# Designing a nanobody against a CdiI immunity protein

The target is a CdiI immunity protein domain-containing protein from Pseudomonadota: MNIALPDWYDELLEFECESKGCVLNLNVVINGEERVINFYDLTRFSQDVESELNENGYFNDENAVILLKVTKNNIMGYLYSLVS

The starting nanobody, numbered sequentially rather than by an antibody scheme: QVQLVESGGGLVQPGRSLRLSCAASGYSIGDYTVAWYRQAPGKQRELVASIYIDGRTKYADSVKGRFTISRDNGKNTVYLQMNSLKPEDTAVYYCNVPLMGYWGQGTQVTVSS

Modelled complex:
């Protein structure tokens, strides 16, 4: 059916997402259903896991998705896999 | 722990000005794009202005020329200068870090005679 990214997702923010290696708490609409997803590249994911383990003694992120690069193409590729 | 706190809202007459502040704690505001959104009662939240890491800015057409977004990294704060206010600008204004999905609690702006 269709997939919608938030209106703020533009070319400059896509560059920022790739550079920072993440986009967190991303609201997407898939076939009218709202989903919240945390996208990471491996480097950023590892850094965040390490930080949370040091601070809290555990890490849990039920919404985490690891991409090779946090780009619009890779995000959309994953989202399309959820509907196919 | 990251927090965003908006302030500076209020009740003003049409044609007047307000400056909103978004103070950040728990991270450096200069490392991320920051955006202002607004939401009027019964309407969807809409993007008002963004300031990118490199200082470039973007505005909704409805506020272009009247609103200015700026950032003071020394105070870890982003501002929205709102000039020539109209009743249509009445809304709760939120600041947001899109990349992290952080939102403030909002500050009310009411423009009324």
């Amino acid at each position: 059916m269709n997939i919608a990214l938030p209106d703020w997702y533009d070319e400059l923010l896509e560059f920022e997402c790739e550079s920072k290696g993440c986009v967190l708490n991303l609201n997407v609409v898939i076939n009218g259903e709202e989903r919240v997803i945390n996208f990471y590249d491996l480097t950023r994911f590892s850094q965040d896991v390490e930080s949370e383990l040091n601070e809290n003694g555990y890490f849990n992120d039920e919404n985490a998705v690891i991409l090779l690069k946090v780009t619009k193409n890779n995000i959309m590729g994953y989202l399309y896999s959820l509907v196919s | 722990q990251v927090q965003l706190v908006e302030s500076g809202g209020g009740l003003v007459q049409p044609g007047r000005s307000l400056r909103l502040s978004c103070a950040a704690s728990g991270y450096s505001i200069g490392d991320y794009t920051v955006a202002w959104y607004r939401q009027a009662p019964g309407k969807q939240r809409e993007l008002v202005a963004s300031i990118y890491i490199d200082g470039r800015t973007k505005y909704a057409d409805s506020v272009k020329g009247r609103f200015t977004i700026s950032r003071d990294n020394g105070k870890n704060t982003v501002y929205l200068q709102m000039n020539s206010l109209k009743p249509e600008d009445t809304a709760v204004y939120y600041c947001n870090v899109p990349l992290m999905g952080y939102w403030g609690q909002g500050t009310q702006v009411t423009v009324s005679s």

All structures and outcomes here are computed predictions, not measurements, and real binding may differ.

## CDR1 and CDR3 around the target's Glu16

The binder's Thr33, in CDR1, rests on target Leu13 and hydrogen-bonds to Glu16 through both side chain and backbone. With T33V, is predicted binding tightened or loosened?

Loosened greatly, by the look of it. No reliable pose emerges. Valine has threonine's shape without its hydroxyl, so the bond to Glu16 probably matters.

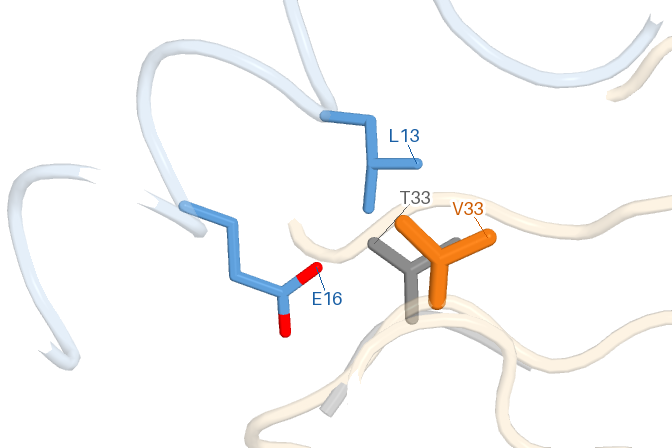
T33V beside target Leu13 and Glu16, with the old side chain gray, the new one orange and target residues blue. Each close-up shows one of several predicted models, with close polar atoms joined by dashes; a bond that most other predictions lack is treated as absent in the text.

In CDR3, Leu99 touches target Glu16, Cys17 and Lys20, and its backbone hydrogen-bonds to that of Leu24. Does L99V leave binding unchanged?

No, predicted binding goes up, and this variant becomes the current lead. Val99 trades Cys17 for target Cys22 and keeps the rest, while binder Tyr52 gains contact with target Leu13. A compact, beta-branched residue may suit the backbone pairing.

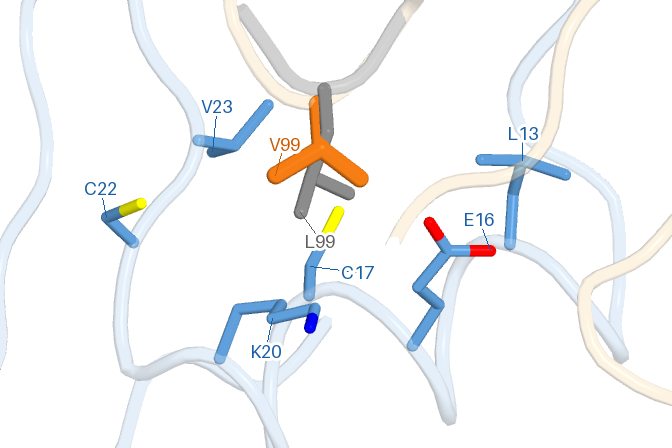
L99V among target Glu16, Cys17, Lys20 and Cys22.

Does T33I, replacing the threonine that meets target Leu13 and Glu16, strengthen or weaken the complex?

It weakens the modelled complex severely, leaving the pose uncertain. Extra hydrocarbon apparently cannot stand in for a hydroxyl next to a carboxylate.

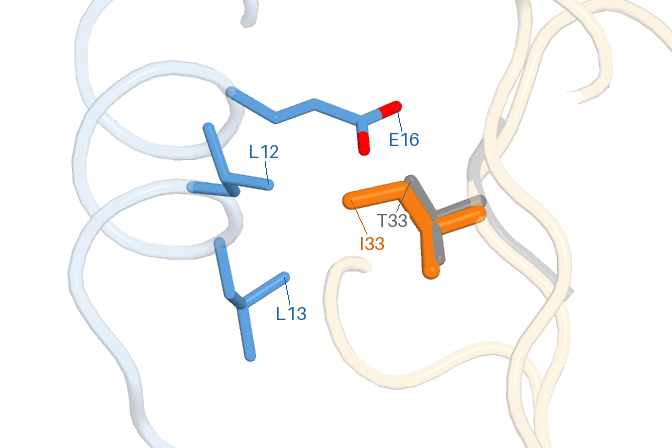
T33I near target Leu12, Leu13 and Glu16.

Can you tell how binding shifts, if at all, when T33V removes the hydroxyl bonded to target Glu16, now with Val99 in the binder?

Predicted binding shifts far downward, with no dependable pose. The CDR3 swap does not seem to make that bond dispensable.

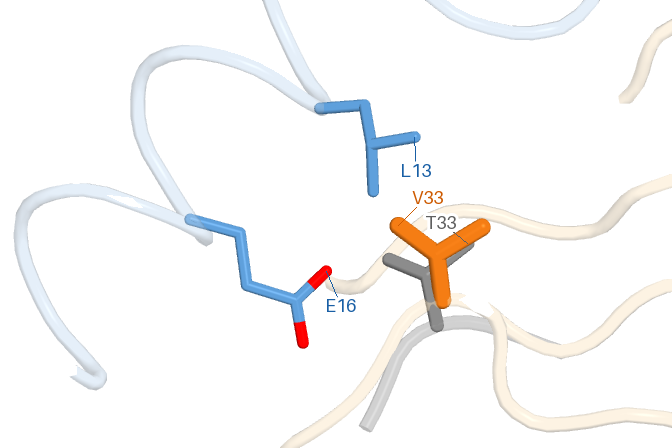
T33V facing target Leu13 and Glu16.

The binder's neighboring Tyr32 lies against target Lys20. With Y32F, is predicted binding tightened or loosened?

Seemingly neither, so Tyr32 stays. Phe32 still meets Lys20, and binder Met100 picks up target Arg44. The ring probably does the packing, with little need for its hydroxyl.

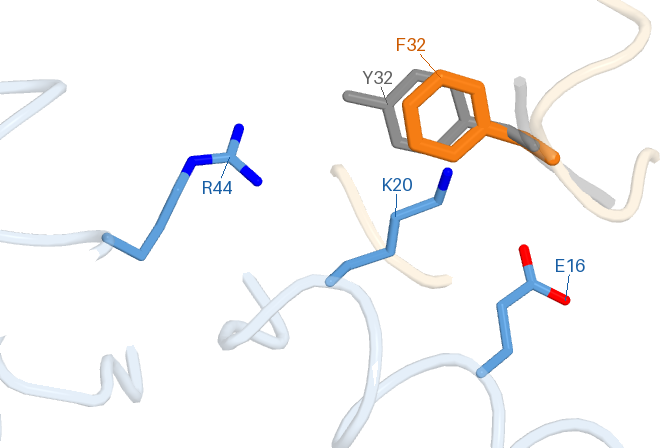
Y32F with target Glu16, Lys20 and Arg44.

## The helical face and the Leu24 loop

In CDR2, Ile53 touches target Glu16. Does I53F leave binding unchanged?

No, expected binding goes up, and I53F joins L99V in the current lead. Phe53 spans target Leu12, Phe15 and Glu16. Covering this partly hydrophobic helix surface seems to outweigh the loss of a salt bridge between binder Lys58 and target Asp10.

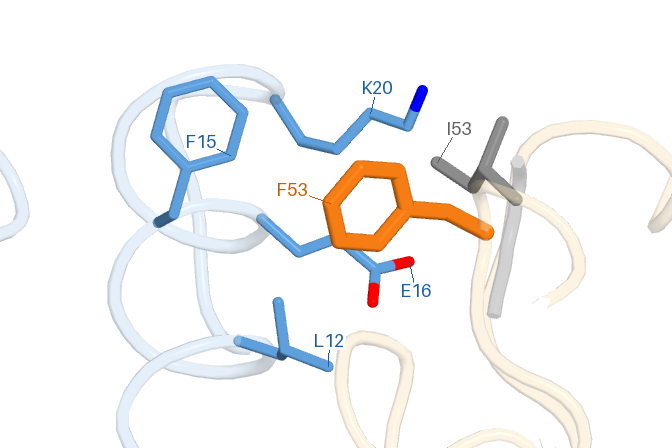
I53F against target Leu12, Phe15 and Glu16.

The binder's Thr33 engages target Leu13 and Glu16, while its Val99 meets Glu16, Lys20, Cys22 and Leu24. Does T33Y+V99Y strengthen or weaken the complex?

It weakens the predicted complex drastically. No trustworthy pose remains. Both the loss of threonine's bond and crowding by the rings are plausible, and this variant cannot separate them.

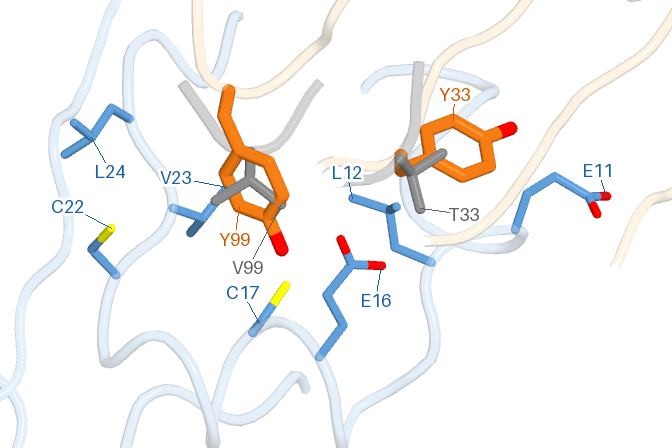
T33Y+V99Y near target Leu12, Glu16, Cys22 and Leu24.

How does binding shift, if at all, with V99L, which restores leucine where valine touches target Glu16, Lys20 and Cys22?

It shifts downward in the prediction. Leu99 exchanges target Cys22 for Cys17, and binder Tyr52 loses target Leu13. New hydrogen bonds from binder Tyr27 and Tyr32 to target Arg44 do not compensate, again suggesting that valine fits better.

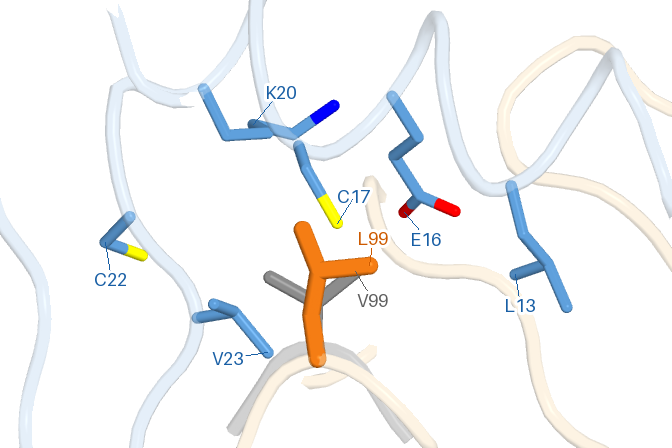
V99L among target Glu16, Cys17, Lys20 and Cys22.

Asp54 in CDR2 has no consistent target contact, and Gly101 in CDR3 only grazes target Leu24 and Asn25. With D54S+G101Y, is predicted binding tightened or loosened?

Much loosened, it appears. The binder cannot be placed with confidence. Tyrosine may be too bulky for glycine's spot, although D54S could contribute.

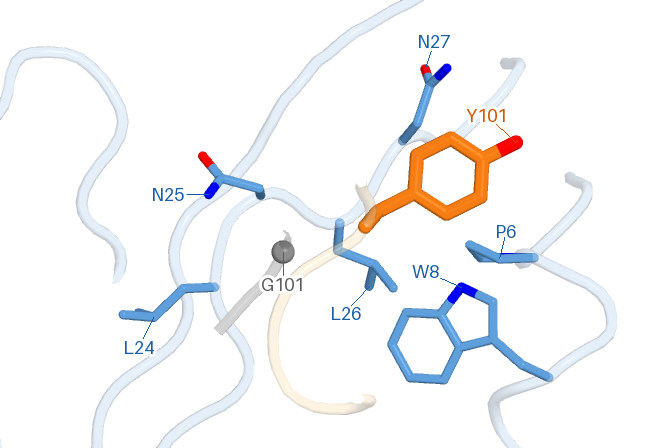
G101Y beside target Trp8, Leu24 and Asn25.

In CDR3, Pro98 sits on target Trp8 and Leu13, next to Val99 on target Glu16, Lys20 and Cys22. Does P98Y+V99M leave binding unchanged?

No, computed binding goes down. Both new residues keep the old partners, and Met99 adds target Cys17. The contacts do not explain the decline or show which swap causes it.

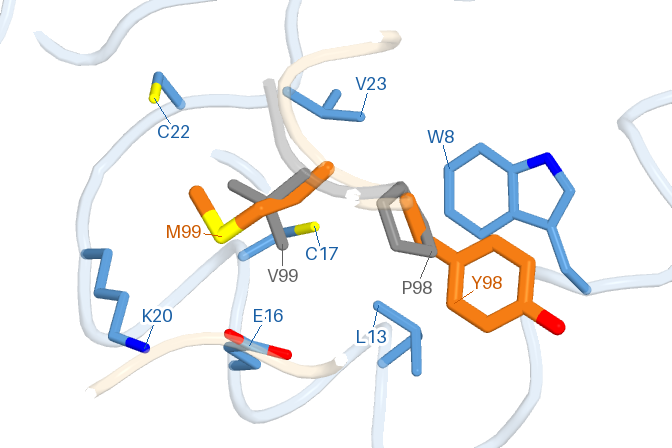
P98Y+V99M with target Trp8, Leu13, Glu16 and Cys17.

Does F53N, replacing the binder's ring on target Leu12, Phe15 and Glu16, strengthen or weaken the complex?

It weakens the modelled complex. Asn53 retains only Glu16, and binder Tyr52 stops packing against target Asp10. A short polar side chain probably leaves the hydrophobic patch uncovered.

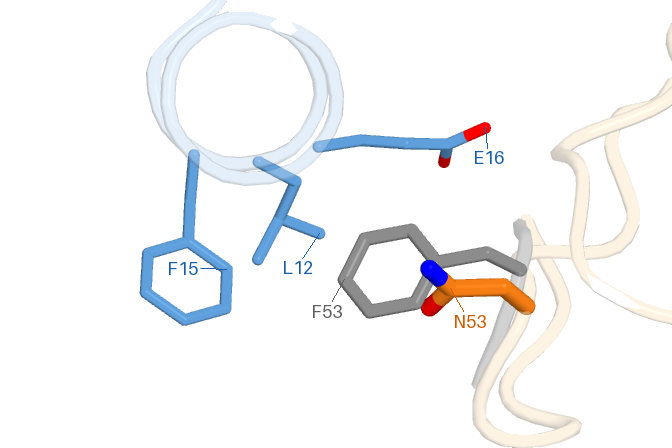
F53N facing target Leu12, Phe15 and Glu16.

The binder's Gly101 just brushes target Leu24 and Asn25. Can you say how binding shifts, if at all, with G101M?

Expected binding shifts steeply downward. Met101 leans on Asn25, while binder Tyr52 loses target Leu13. Glycine's small size or backbone freedom may help CDR3 settle, which would also fit the result for D54S+G101Y.

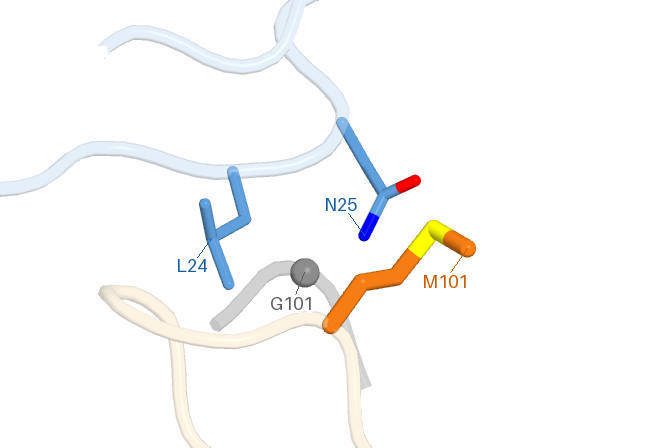
G101M beside target Leu24 and Asn25.

With V99I, at the valine lying against target Glu16, Lys20 and Cys22, is predicted binding tightened or loosened?

Seemingly neither, and the current lead keeps valine. Ile99 touches target Cys17 instead of Cys22 and preserves the Leu24 backbone bond, while binder Tyr52 loses its packing on target Asp10. Leucine has the same partners as isoleucine yet falls short of valine, so beta-branching may be what counts.

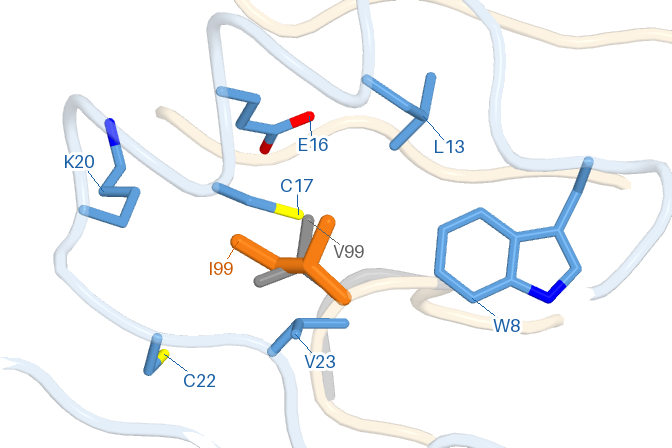
V99I among target Glu16, Cys17, Lys20 and Cys22.

Does V99Y alone, putting a ring where valine meets target Glu16, Lys20 and Cys22, leave binding unchanged?

No, predicted binding goes down sharply. There is no convincing pose. The space between the target's helix and loop is probably too tight for tyrosine.

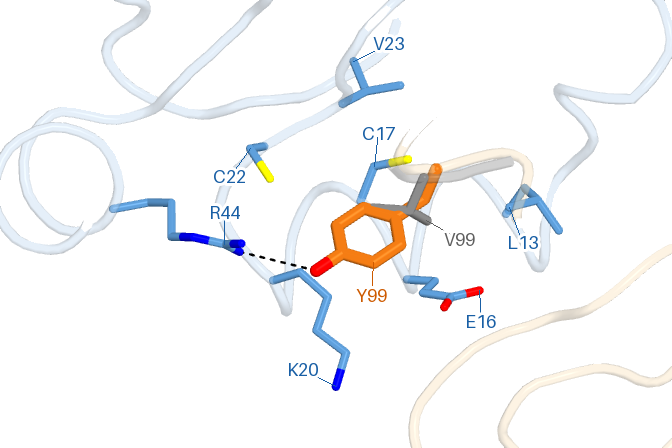
V99Y near target Glu16, Lys20, Cys22 and Arg44.

The binder's Phe53 covers target Leu12, Phe15 and Glu16. Its Met100, in CDR3, touches target Leu24 and makes a backbone hydrogen bond to Asn25. Does F53Q+M100L strengthen or weaken the complex?

It weakens the computed complex. Gln53 merely skims target Glu16 and Lys20, and Leu100 keeps the Asn25 bond but loses Leu24. Reduced hydrophobic packing at either site could be responsible.

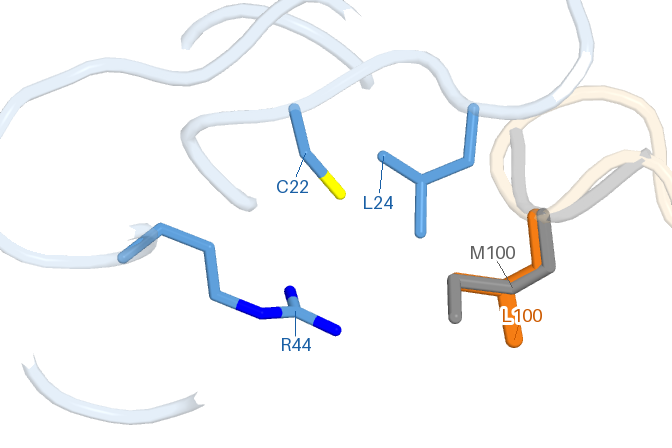
M100L with target Cys22, Leu24 and Arg44.

How does binding shift, if at all, when V99H replaces the valine nestled against target Glu16, Lys20 and Cys22?

It shifts far downward in the prediction, and the pose is unresolved. Like tyrosine, histidine probably brings too much bulk and polarity.

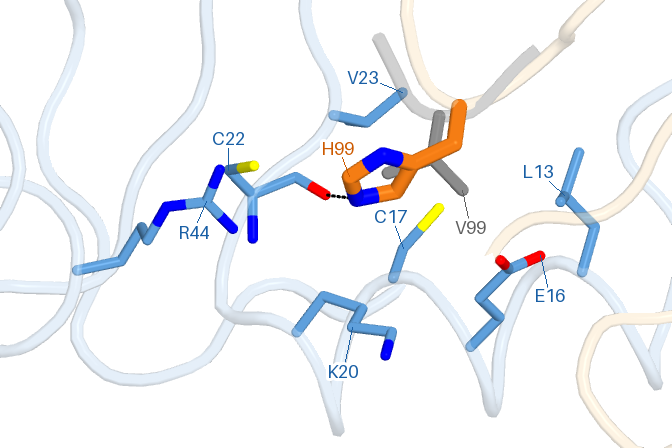
V99H near target Glu16, Lys20 and Cys22.

## CDR3 and CDR2 from the target's Trp8 to Asn25

The binder's Pro98 contacts target Trp8 and Leu13, while Tyr102, also in CDR3, has no lasting target partner. With P98L+Y102R, is predicted binding tightened or loosened?

Tightened, by the look of it, and both swaps enter the current lead. Leu98 keeps proline's partners, and Arg102 lightly brushes target Asn25. Leucine may fill the hydrophobic site better, or arginine may complement an acidic target, but neither swap is tested alone.

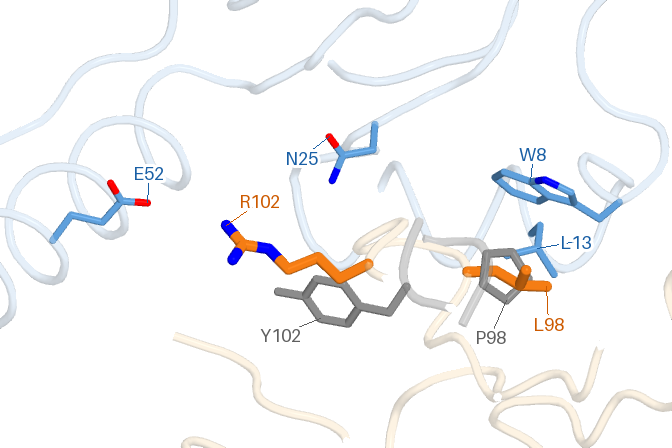
P98L+Y102R with target Trp8, Leu13, Asn25 and Glu52.

Does V99R, placing a positive charge where valine touches target Glu16, Lys20 and Cys22, leave binding unchanged?

No, expected binding goes down heavily. No reliable pose is found. Any attraction to Glu16 is probably outweighed by arginine's length and the like charge of Lys20.

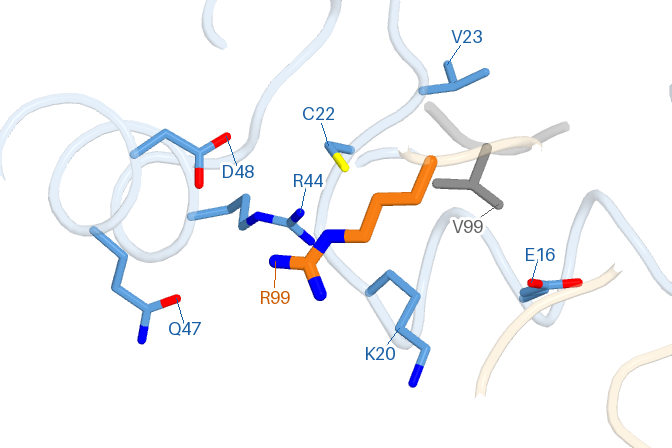
V99R laid onto the earlier design's pose, near target Glu16, Lys20, Cys22 and Arg44.

In CDR2, Tyr52 hydrogen-bonds to target Asp10 and lies across Asp10, Leu12 and Leu13, while binder Arg56 also rests on Leu12. Does Y52S+R56Y strengthen or weaken the complex?

It weakens the predicted complex greatly, leaving no clear pose. Serine is probably too short to replace tyrosine's contacts, though R56Y may share the blame.

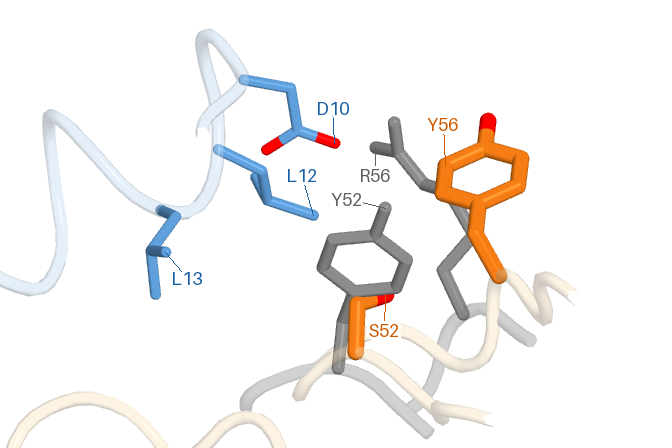
Y52S+R56Y beside target Asp10, Leu12 and Leu13.

## The whole interface

The best design overall carries I53F+P98L+L99V+Y102R and is predicted to bind far better than the start, with a confidently modelled interface.

Its sequence is: QVQLVESGGGLVQPGRSLRLSCAASGYSIGDYTVAWYRQAPGKQRELVASIYFDGRTKYADSVKGRFTISRDNGKNTVYLQMNSLKPEDTAVYYCNVLVMGRWGQGTQVTVSS

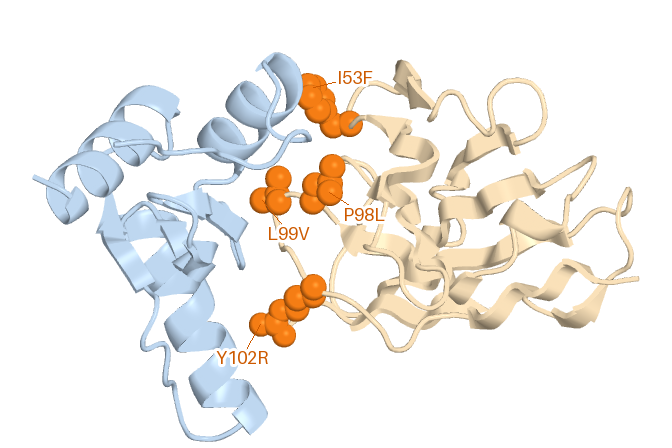
The final complex, with the target pale blue, the binder pale orange and side chains that differ from the start as orange spheres.

The predictions favor a binder that covers the target's helix from Leu12 to Lys20 and pairs backbones with the loop at Leu24. In CDR1, they favor threonine at 33, whose hydroxyl bonds to target Glu16, and accept either tyrosine or phenylalanine at 32. In CDR2, they favor phenylalanine at 53 over target Leu12 and Phe15, alongside Tyr52 and Arg56, whose value is only tested jointly.

In CDR3, position 99 does best with a compact, beta-branched hydrophobic residue, valine or isoleucine. Leu98, on target Trp8 and Leu13, is favored together with Arg102, while Met100 and Gly101 are worth keeping beside the target's loop.

The swaps to avoid, by these predictions, are nonpolar substitutes for Thr33, polar amides at 53, rings or long charged side chains at 99, and bulk at 101. Extra contacts alone do not ensure better predicted binding.